Interviewer: The most distinctive residue at this site is a target arginine on a strand, which the starting nanobody meets through salt bridges, packing and backbone pairing. The target is the bacterial large ribosomal subunit protein bL21.

Its sequence is: MAYAVFKTGGKQYRVQAGDTIDVEKLSADVDSEVSFDEVLLVNDGSSTKVGAPVVDGATVKAKVVDQFRGKKVIAFKFKRRQGYHKTKGSRRHMTKLEITSIG

The starting nanobody is: QVQLQESGGGLVQAGDSLRLSCAASGRTSSIFYMGWFRQAPGKEREFVAGIDWDDGRPHYADFVKGRFTISRDNVKNTVYLQMNSLKPEDTAVYYCAAFADDEDGGPGVVSAYWGQGTQVTVSS

This is the structural model for those sequences.
Amino acid sequence: MAYAVFKTGGKQYRVQAGDTIDVEKLSADVDSEVSFDEVLLVNDGSSTKVGAPVVDGATVKAKVVDQFRGKKVIAFKFKRRQGYHKTKGSRRHMTKLEITSIG
Amino acid sequence: QVQLQESGGGLVQAGDSLRLSCAASGRTSSIFYMGWFRQAPGKEREFVAGIDWDDGRPHYADFVKGRFTISRDNVKNTVYLQMNSLKPEDTAVYYCAAFADDEDGGPGVVSAYWGQGTQVTVSS
């Protein structure tokens, strides 16, 4: 069972080819291909390569499926100088990807 | 959601052995990889050894050259690093790390967890 771990948008994702994931917005058109070089780990089904910090020569490729706004994100804040901050919600711009290759 | 507790570091002489342990607690069923990294003063953190949690296969950095052996206890969710033939160049803080699936973060999202580090000092 081959998989890779890669980093984009400040988050890390464990993926196999054919997976669908949602990442922070990328400036790419729907149906275009994107590639990610910040690959932290690759398991090819029989062995694992672990990056130091990234796996040299490893790439994750994906097709952009959709550009959309994600679920509402509530930001938690502490009181500052005896002030009170209410919880504020916002929606993040997201890109839906279908993983096309790893390794 | 995963906590790592390291132990086993210390001061030894060149040629000696040490055995490091790292126990995982919390939501350990989501762990898919555990291993060891190290960081010497003024250097970047580097991979030492790791185990894929699905098949139990170990992996080693090239500099290990058979001197270190990683093993695990599935029941205790613990990894061990047996370090033999230690050299002064092995002096570093050794960190346990675990990669775990983070279902709350969305499809495919993973989190990395790190221990506090345990100092290994090898004197000549």

How should we read what follows?

Designer: Every structure and every effect on binding here is computed, not measured. Numbering runs sequentially along each chain, without an antibody scheme. Mutated residues always belong to the nanobody, and the residues they touch to the target. That arginine is the target's Arg14.

Interviewer: In CDR1, Phe32 packs against Tyr3, Val5 and Arg14, and Tyr33 against Leu41, Thr48 and Val50. What about tyrosine in place of Phe32 with aspartate in place of Tyr33?

Designer: That mutant ranks far worse than the start, and no reliable complex is predicted. Burying a charge against leucine and valine is probably costly, though the added hydroxyl at 32 may contribute.

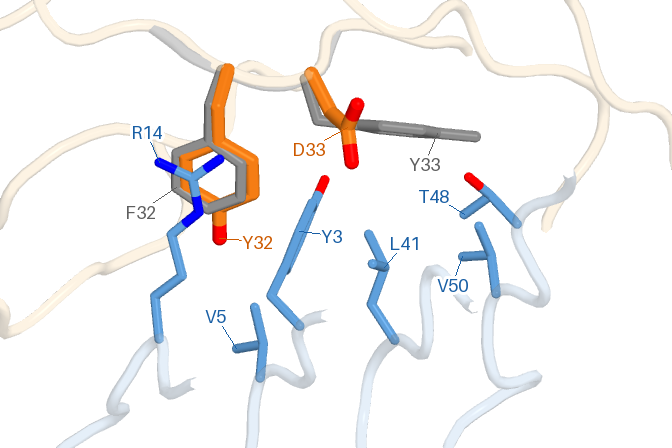
Tyr32 and Asp33 laid onto the earlier pose near target Tyr3, Val5, Leu41 and Val50, with old side chains gray, new ones orange and the target blue. Only one of the repeated predictions is pictured each time, with dashes for its possible hydrogen bonds; a bond that most other predictions lack is treated as absent in the text.

Interviewer: Gly108 in CDR3 pairs its backbone with Arg14. What does tyrosine in place of Gly108 do?

Designer: It ranks better and becomes the best design so far. The backbone pairing stays, and the ring lies against Asp19 and Ile21, probably covering surface that glycine leaves bare. The nanobody's Gly105 also gains a backbone hydrogen bond to Lys11.

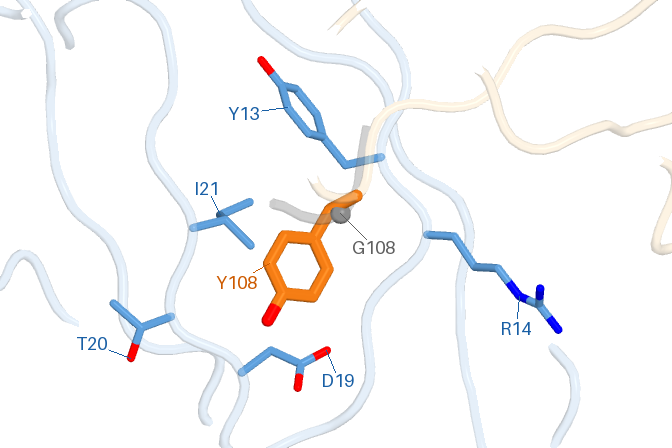
Tyrosine in place of Gly108, by target Arg14, Asp19 and Ile21.

Interviewer: Asp52 in CDR2 hydrogen-bonds to Tyr3 and Asn43. And arginine in place of Asp52?

Designer: The mutant ranks worse. Arginine reaches Asn43 and the backbone of Gly45 but loses Tyr3, and the nanobody's Asp54 loses its salt bridge to Arg14. The long, positive side chain may unsettle the loop.

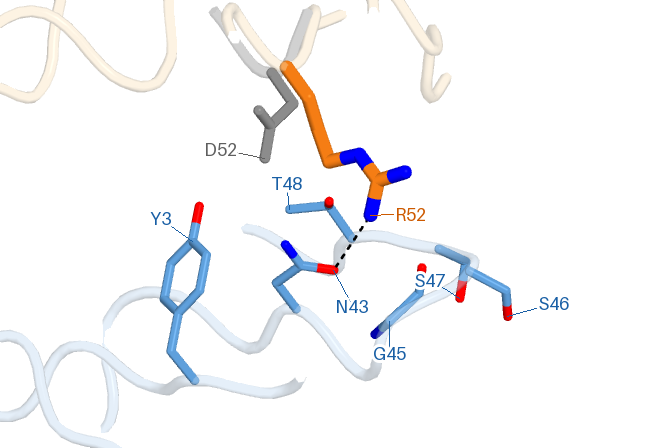
Arginine in place of Asp52, by target Tyr3, Asn43 and Gly45.

Interviewer: Tyr108 rests on Asp19 and Ile21. Suppose we put tryptophan in place of Tyr108?

Designer: It ranks far worse. The backbone still pairs with Arg14, but the ring now touches Thr20 and Ile21, leaving Asp19. Its larger shape may fit poorly, although that small shift hardly explains so large a drop.

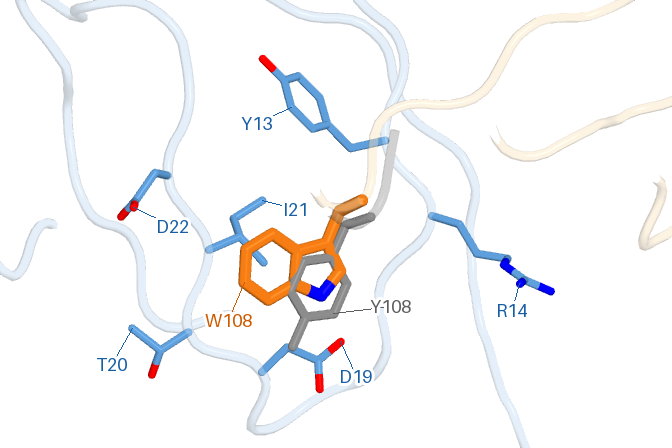
Tryptophan in place of Tyr108, by target Asp19, Thr20 and Ile21.

Interviewer: Phe32 sits on Tyr3, Val5 and Arg14, and Phe99 in CDR3 on Val5, Leu40 and Leu41. How about tyrosine in place of Phe32 and lysine in place of Phe99?

Designer: Together they rank worse. Tyr32 keeps the same partners, while Lys99 retains only Leu41. A charged chain seems a poor cover for this hydrophobic patch, but neither mutation is isolated.

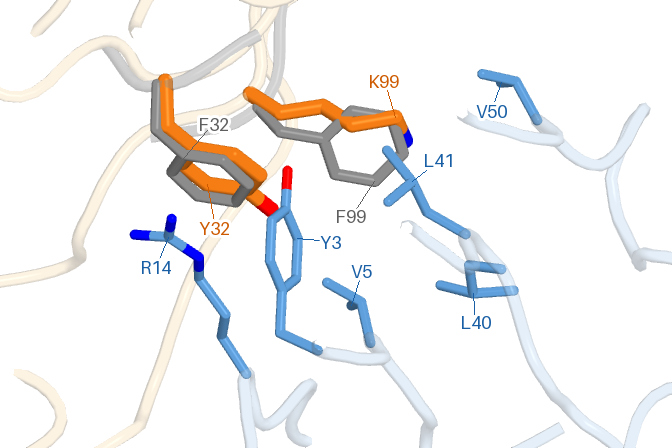
Tyr32 and Lys99, by target Tyr3, Val5, Leu40 and Leu41.

Interviewer: Phe99 covers that patch, and Ala112 only grazes Gln12. What of tryptophan in place of Phe99 with aspartate in place of Ala112?

Designer: This pair ranks better and joins Tyr108 in the best design so far. Trp99 packs against Leu41 and Val50, and Asp112 hydrogen-bonds to Gln12, although the nanobody's Asp101 loses its salt bridge to Arg14. The broader ring, the new polar contact or both could be responsible.

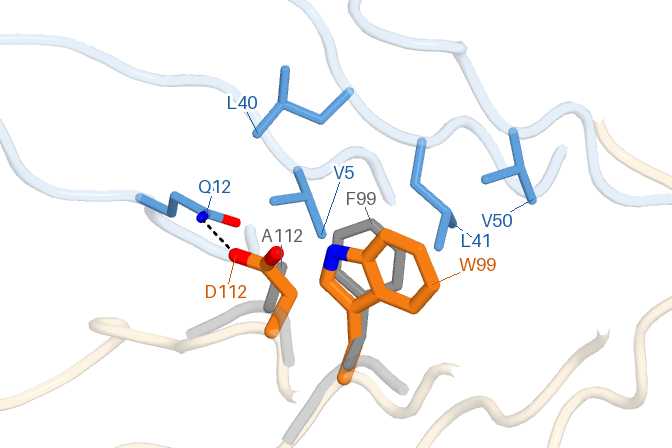
Trp99 and Asp112, by target Gln12, Leu41 and Val50.

Interviewer: Pro107 brushes Tyr13, and Tyr108 contacts Arg14, Asp19 and Ile21. What follows from glycine in place of Pro107 and valine in place of Tyr108?

Designer: A far worse ranking. Gly107 makes no lasting contact, and Val108 merely skims Tyr13, without the Arg14 pairing. Gly105 also lets go of Lys11. Removing both a rigid proline and a ring plausibly loosens the loop.

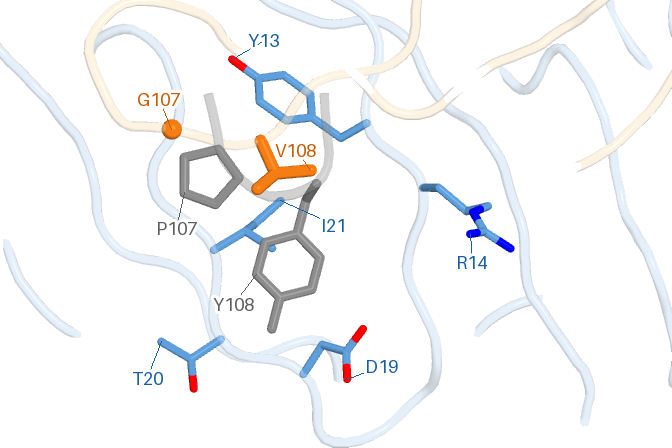
Gly107 and Val108, by target Tyr13, Arg14, Asp19 and Ile21.

Interviewer: And serine in place of Tyr108 alone, at that same spot over Asp19 and Ile21?

Designer: Serine ranks worse. It preserves the backbone pairing but touches neither of those residues, which suggests that the ring's packing matters and a hydroxyl alone cannot replace it.

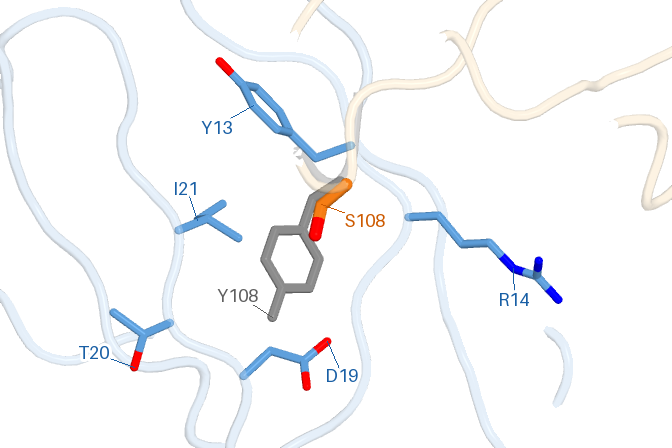
Serine in place of Tyr108, by target Arg14, Asp19 and Ile21.

Interviewer: Gly105 bonds to Lys11 through its backbone. What happens with leucine in place of Gly105?

Designer: The ranking is about the same, so glycine stays. The hydrogen bond persists, and Asp101 regains its salt bridge, but leucine finds nothing to pack against. This contact apparently needs only the backbone.

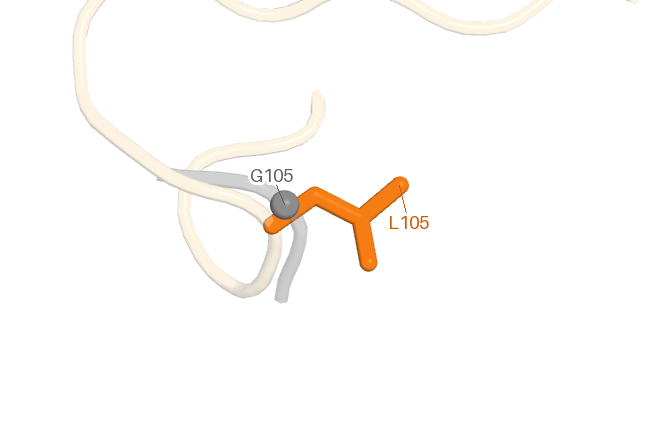
Leucine in place of Gly105, with no target residue near enough to draw.

Interviewer: Trp99 lies on Leu41 and Val50, and Tyr108 on Asp19 and Ile21. What about valine in place of Trp99 and leucine in place of Tyr108?

Designer: The mutant ranks far worse, with no dependable pose to inspect. Smaller aliphatic side chains may fail to cover what the rings cover, but the blame cannot be divided.

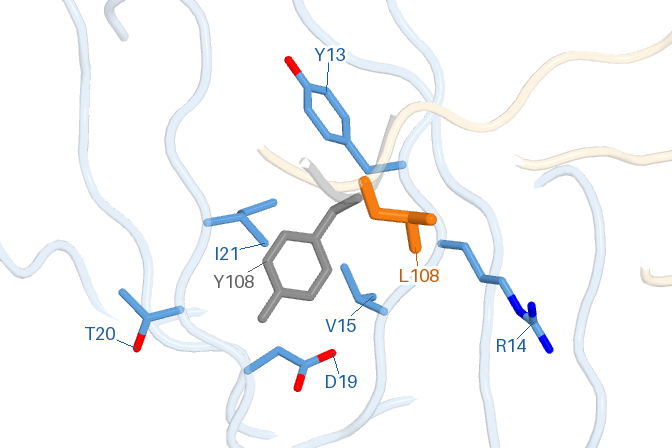
Leucine in place of Tyr108, laid onto the earlier pose by target Arg14, Asp19 and Ile21.

Interviewer: Ser29 and Asp55 have no regular partners, while Tyr33 touches Leu41, Thr48 and Val50. Take aspartate in place of Ser29, phenylalanine in place of Tyr33 and glycine in place of Asp55.

Designer: That ranks better, and all three carry forward in the best design so far. Phe33 keeps the same partners, while Asp29 and Gly55 remain out of steady contact. In CDR2, Asp52 trades Tyr3 and Asn43 for Thr48, His59 gains contacts with Ser47 and Thr48, and Asp54 loses Arg14. Dropping the hydroxyl may suit this largely nonpolar patch, or glycine may let CDR2 resettle; no mutant separates these effects.

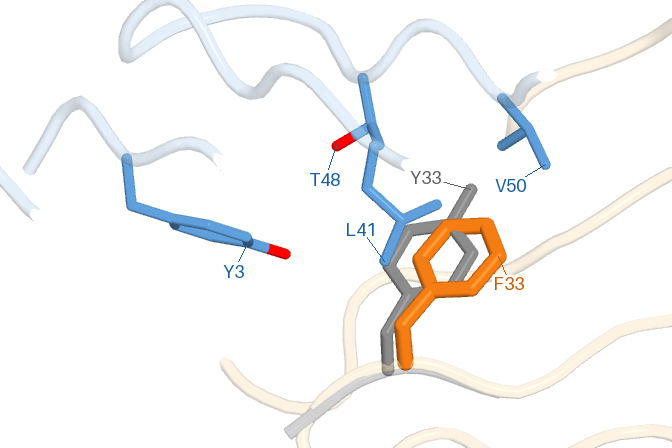
Phenylalanine in place of Tyr33, by target Leu41, Thr48 and Val50.

Interviewer: Asp52 now bonds to Thr48, and Tyr108 still covers Asp19 and Ile21. How do leucine in place of Asp52 and aspartate in place of Tyr108 fare?

Designer: They rank far worse. Leucine cannot make that hydrogen bond, and the nanobody's Arg57 loses its bond to the Ser46 backbone. Asp108 keeps Arg14 and Ile21 but leaves Asp19, whose like charge may repel it.

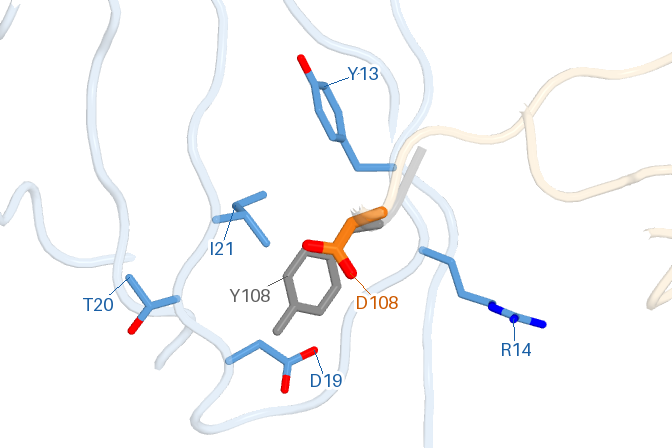
Aspartate in place of Tyr108, by target Arg14, Asp19 and Ile21.

Interviewer: Val110 pairs its backbone with Gln12 and packs against Val5, Gln12 and Arg14. Gly105 holds Lys11, and Tyr108 has its usual partners. What about glutamate in place of Gly105, aspartate in place of Tyr108 and tryptophan in place of Val110?

Designer: The combination ranks far worse and yields no trustworthy complex. Tryptophan may be too bulky for valine's niche, and Asp108 again puts a negative charge near Asp19, but both explanations are guesses.

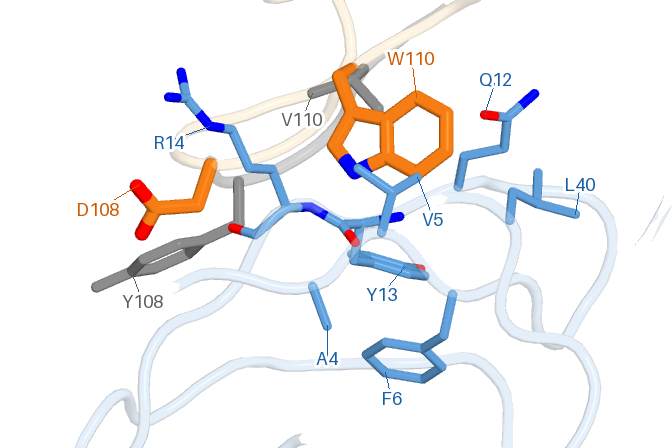
Trp110 and Asp108 laid onto the earlier pose by target Val5, Gln12, Tyr13 and Arg14.

Interviewer: Asp112 bonds to Gln12, and Tyr108 packs on Asp19 and Ile21. And isoleucine in place of Tyr108 with glutamate in place of Asp112?

Designer: This mutant ranks far worse. Glu112 still reaches Gln12. Ile108 keeps the backbone pairing and Ile21 but swaps Asp19 for Tyr13, and Val110 loses Val5. A branched side chain may seat the loop differently, though the longer acid could also matter.

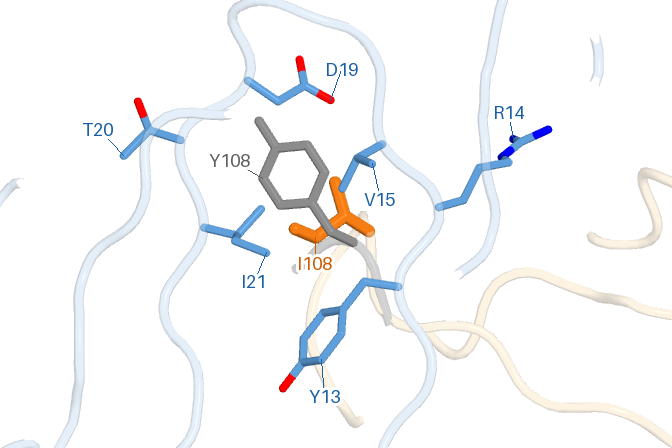
Isoleucine in place of Tyr108, by target Tyr13, Arg14 and Ile21.

Interviewer: Val109 leans on Tyr13. What does alanine in place of Val109 give?

Designer: It ranks worse. Alanine only brushes Gln12 and Tyr13, and although Val110 picks up Tyr13, that apparently does not replace valine's hydrophobic packing on the ring.

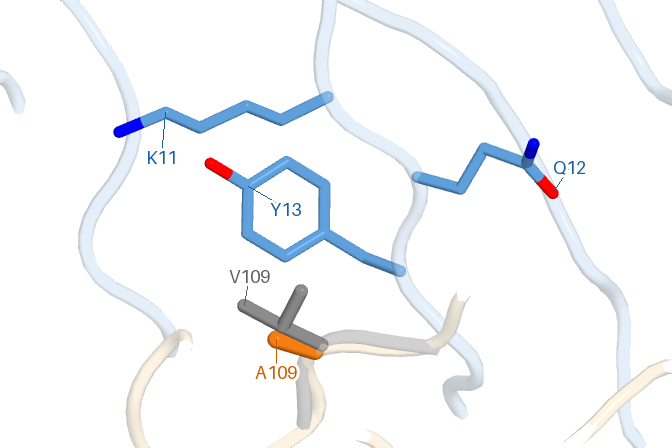
Alanine in place of Val109, by target Gln12 and Tyr13.

Interviewer: Phe32 and Val110 both touch Val5 and Arg14, and Asp112 holds Gln12. Consider leucine in place of Phe32, isoleucine in place of Val110 and glycine in place of Asp112.

Designer: The three together rank far worse. Leu32 loses Val5, Ile110 keeps its backbone pairing but shifts from Arg14 to Tyr13, and Gly112 gives up the hydrogen bond. Any of these losses might contribute.

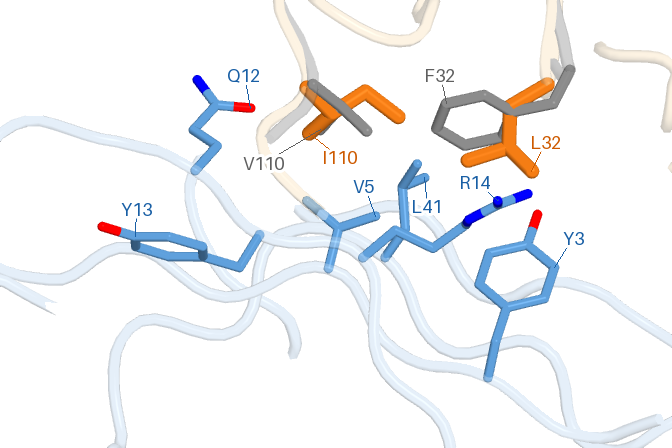
Ile110 and Leu32, by target Tyr3, Val5, Gln12, Tyr13 and Arg14.

Interviewer: Arg57 rests on Ser46 and bonds to its backbone, while Phe32 spans Tyr3, Val5 and Arg14. What about leucine in place of Phe32 and tryptophan in place of Arg57?

Designer: Those rank far worse. Leu32 touches only Arg14, and Trp57 scarcely meets Ser46. Leucine probably lacks the ring's breadth, and tryptophan arginine's flexible reach to the backbone.

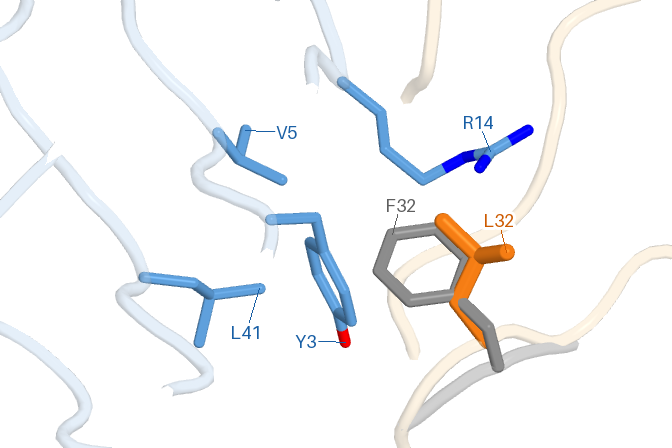
Leucine in place of Phe32, by target Tyr3, Val5 and Arg14.

Interviewer: Trp99 now packs against Leu41 and hydrogen-bonds to Gln12, and Phe32 has the same partners as before. How about tyrosine in place of Phe32 with leucine in place of Trp99?

Designer: The ranking is far worse. Tyr32 keeps those partners, but Leu99 loses Gln12 and hardly reaches Leu41, and Val110 loses Val5. That points toward the missing ring at 99, though tyrosine at 32 never appears alone and cannot be cleared.

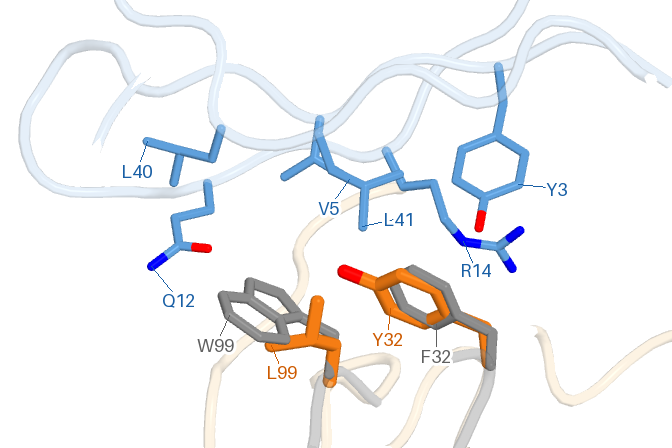
Tyr32 and Leu99, by target Tyr3, Val5, Gln12 and Leu41.

Interviewer: Which design comes out best overall?

Designer: The one carrying Asp29, Phe33, Gly55, Trp99, Tyr108 and Asp112. It ranks far better than the start, and its interface is predicted with confidence.

Its sequence is: QVQLQESGGGLVQAGDSLRLSCAASGRTDSIFFMGWFRQAPGKEREFVAGIDWDGGRPHYADFVKGRFTISRDNVKNTVYLQMNSLKPEDTAVYYCAAWADDEDGGPYVVSDYWGQGTQVTVSS

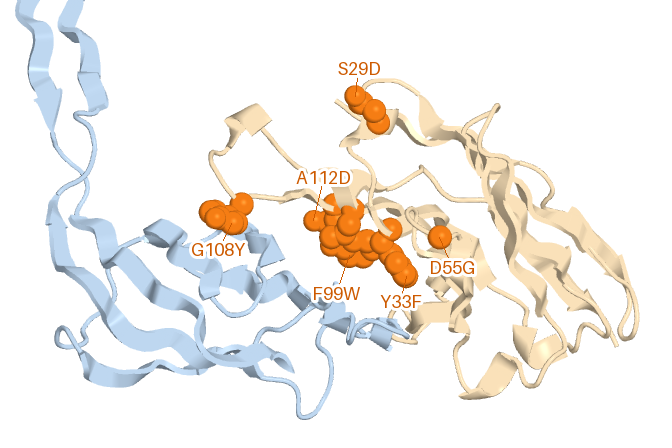
The final complex, with the target pale blue, the nanobody pale orange and side chains that differ from the start as orange spheres.

Interviewer: What does this target want from a binder?

Designer: The predictions favor a CDR3 that pairs with the target's strand, through the backbone of Tyr108 at Arg14 and of Val110 at Gln12. They favor tyrosine at 108 to cover Asp19 and Ile21, and compact valines at 109 and 110 against Tyr13 and Val5.

Aromatic rings suit the hydrophobic face: Phe32 over Tyr3 and Val5, Phe33 and Trp99 over Leu41, and framework Phe37 and Phe47 on Val50. Polar side chains line the edges, with Asp112 at Gln12, Asp101 at Arg14, Asp52 and His59 at Thr48, and Arg57 at Ser46.

The predictions argue against arginine at 52, trimming Val109, and either shrinking or enlarging Tyr108. Less certainly, since those mutations come in combinations, they discourage charges at 33, 99 or 108 and aliphatic replacements for the rings.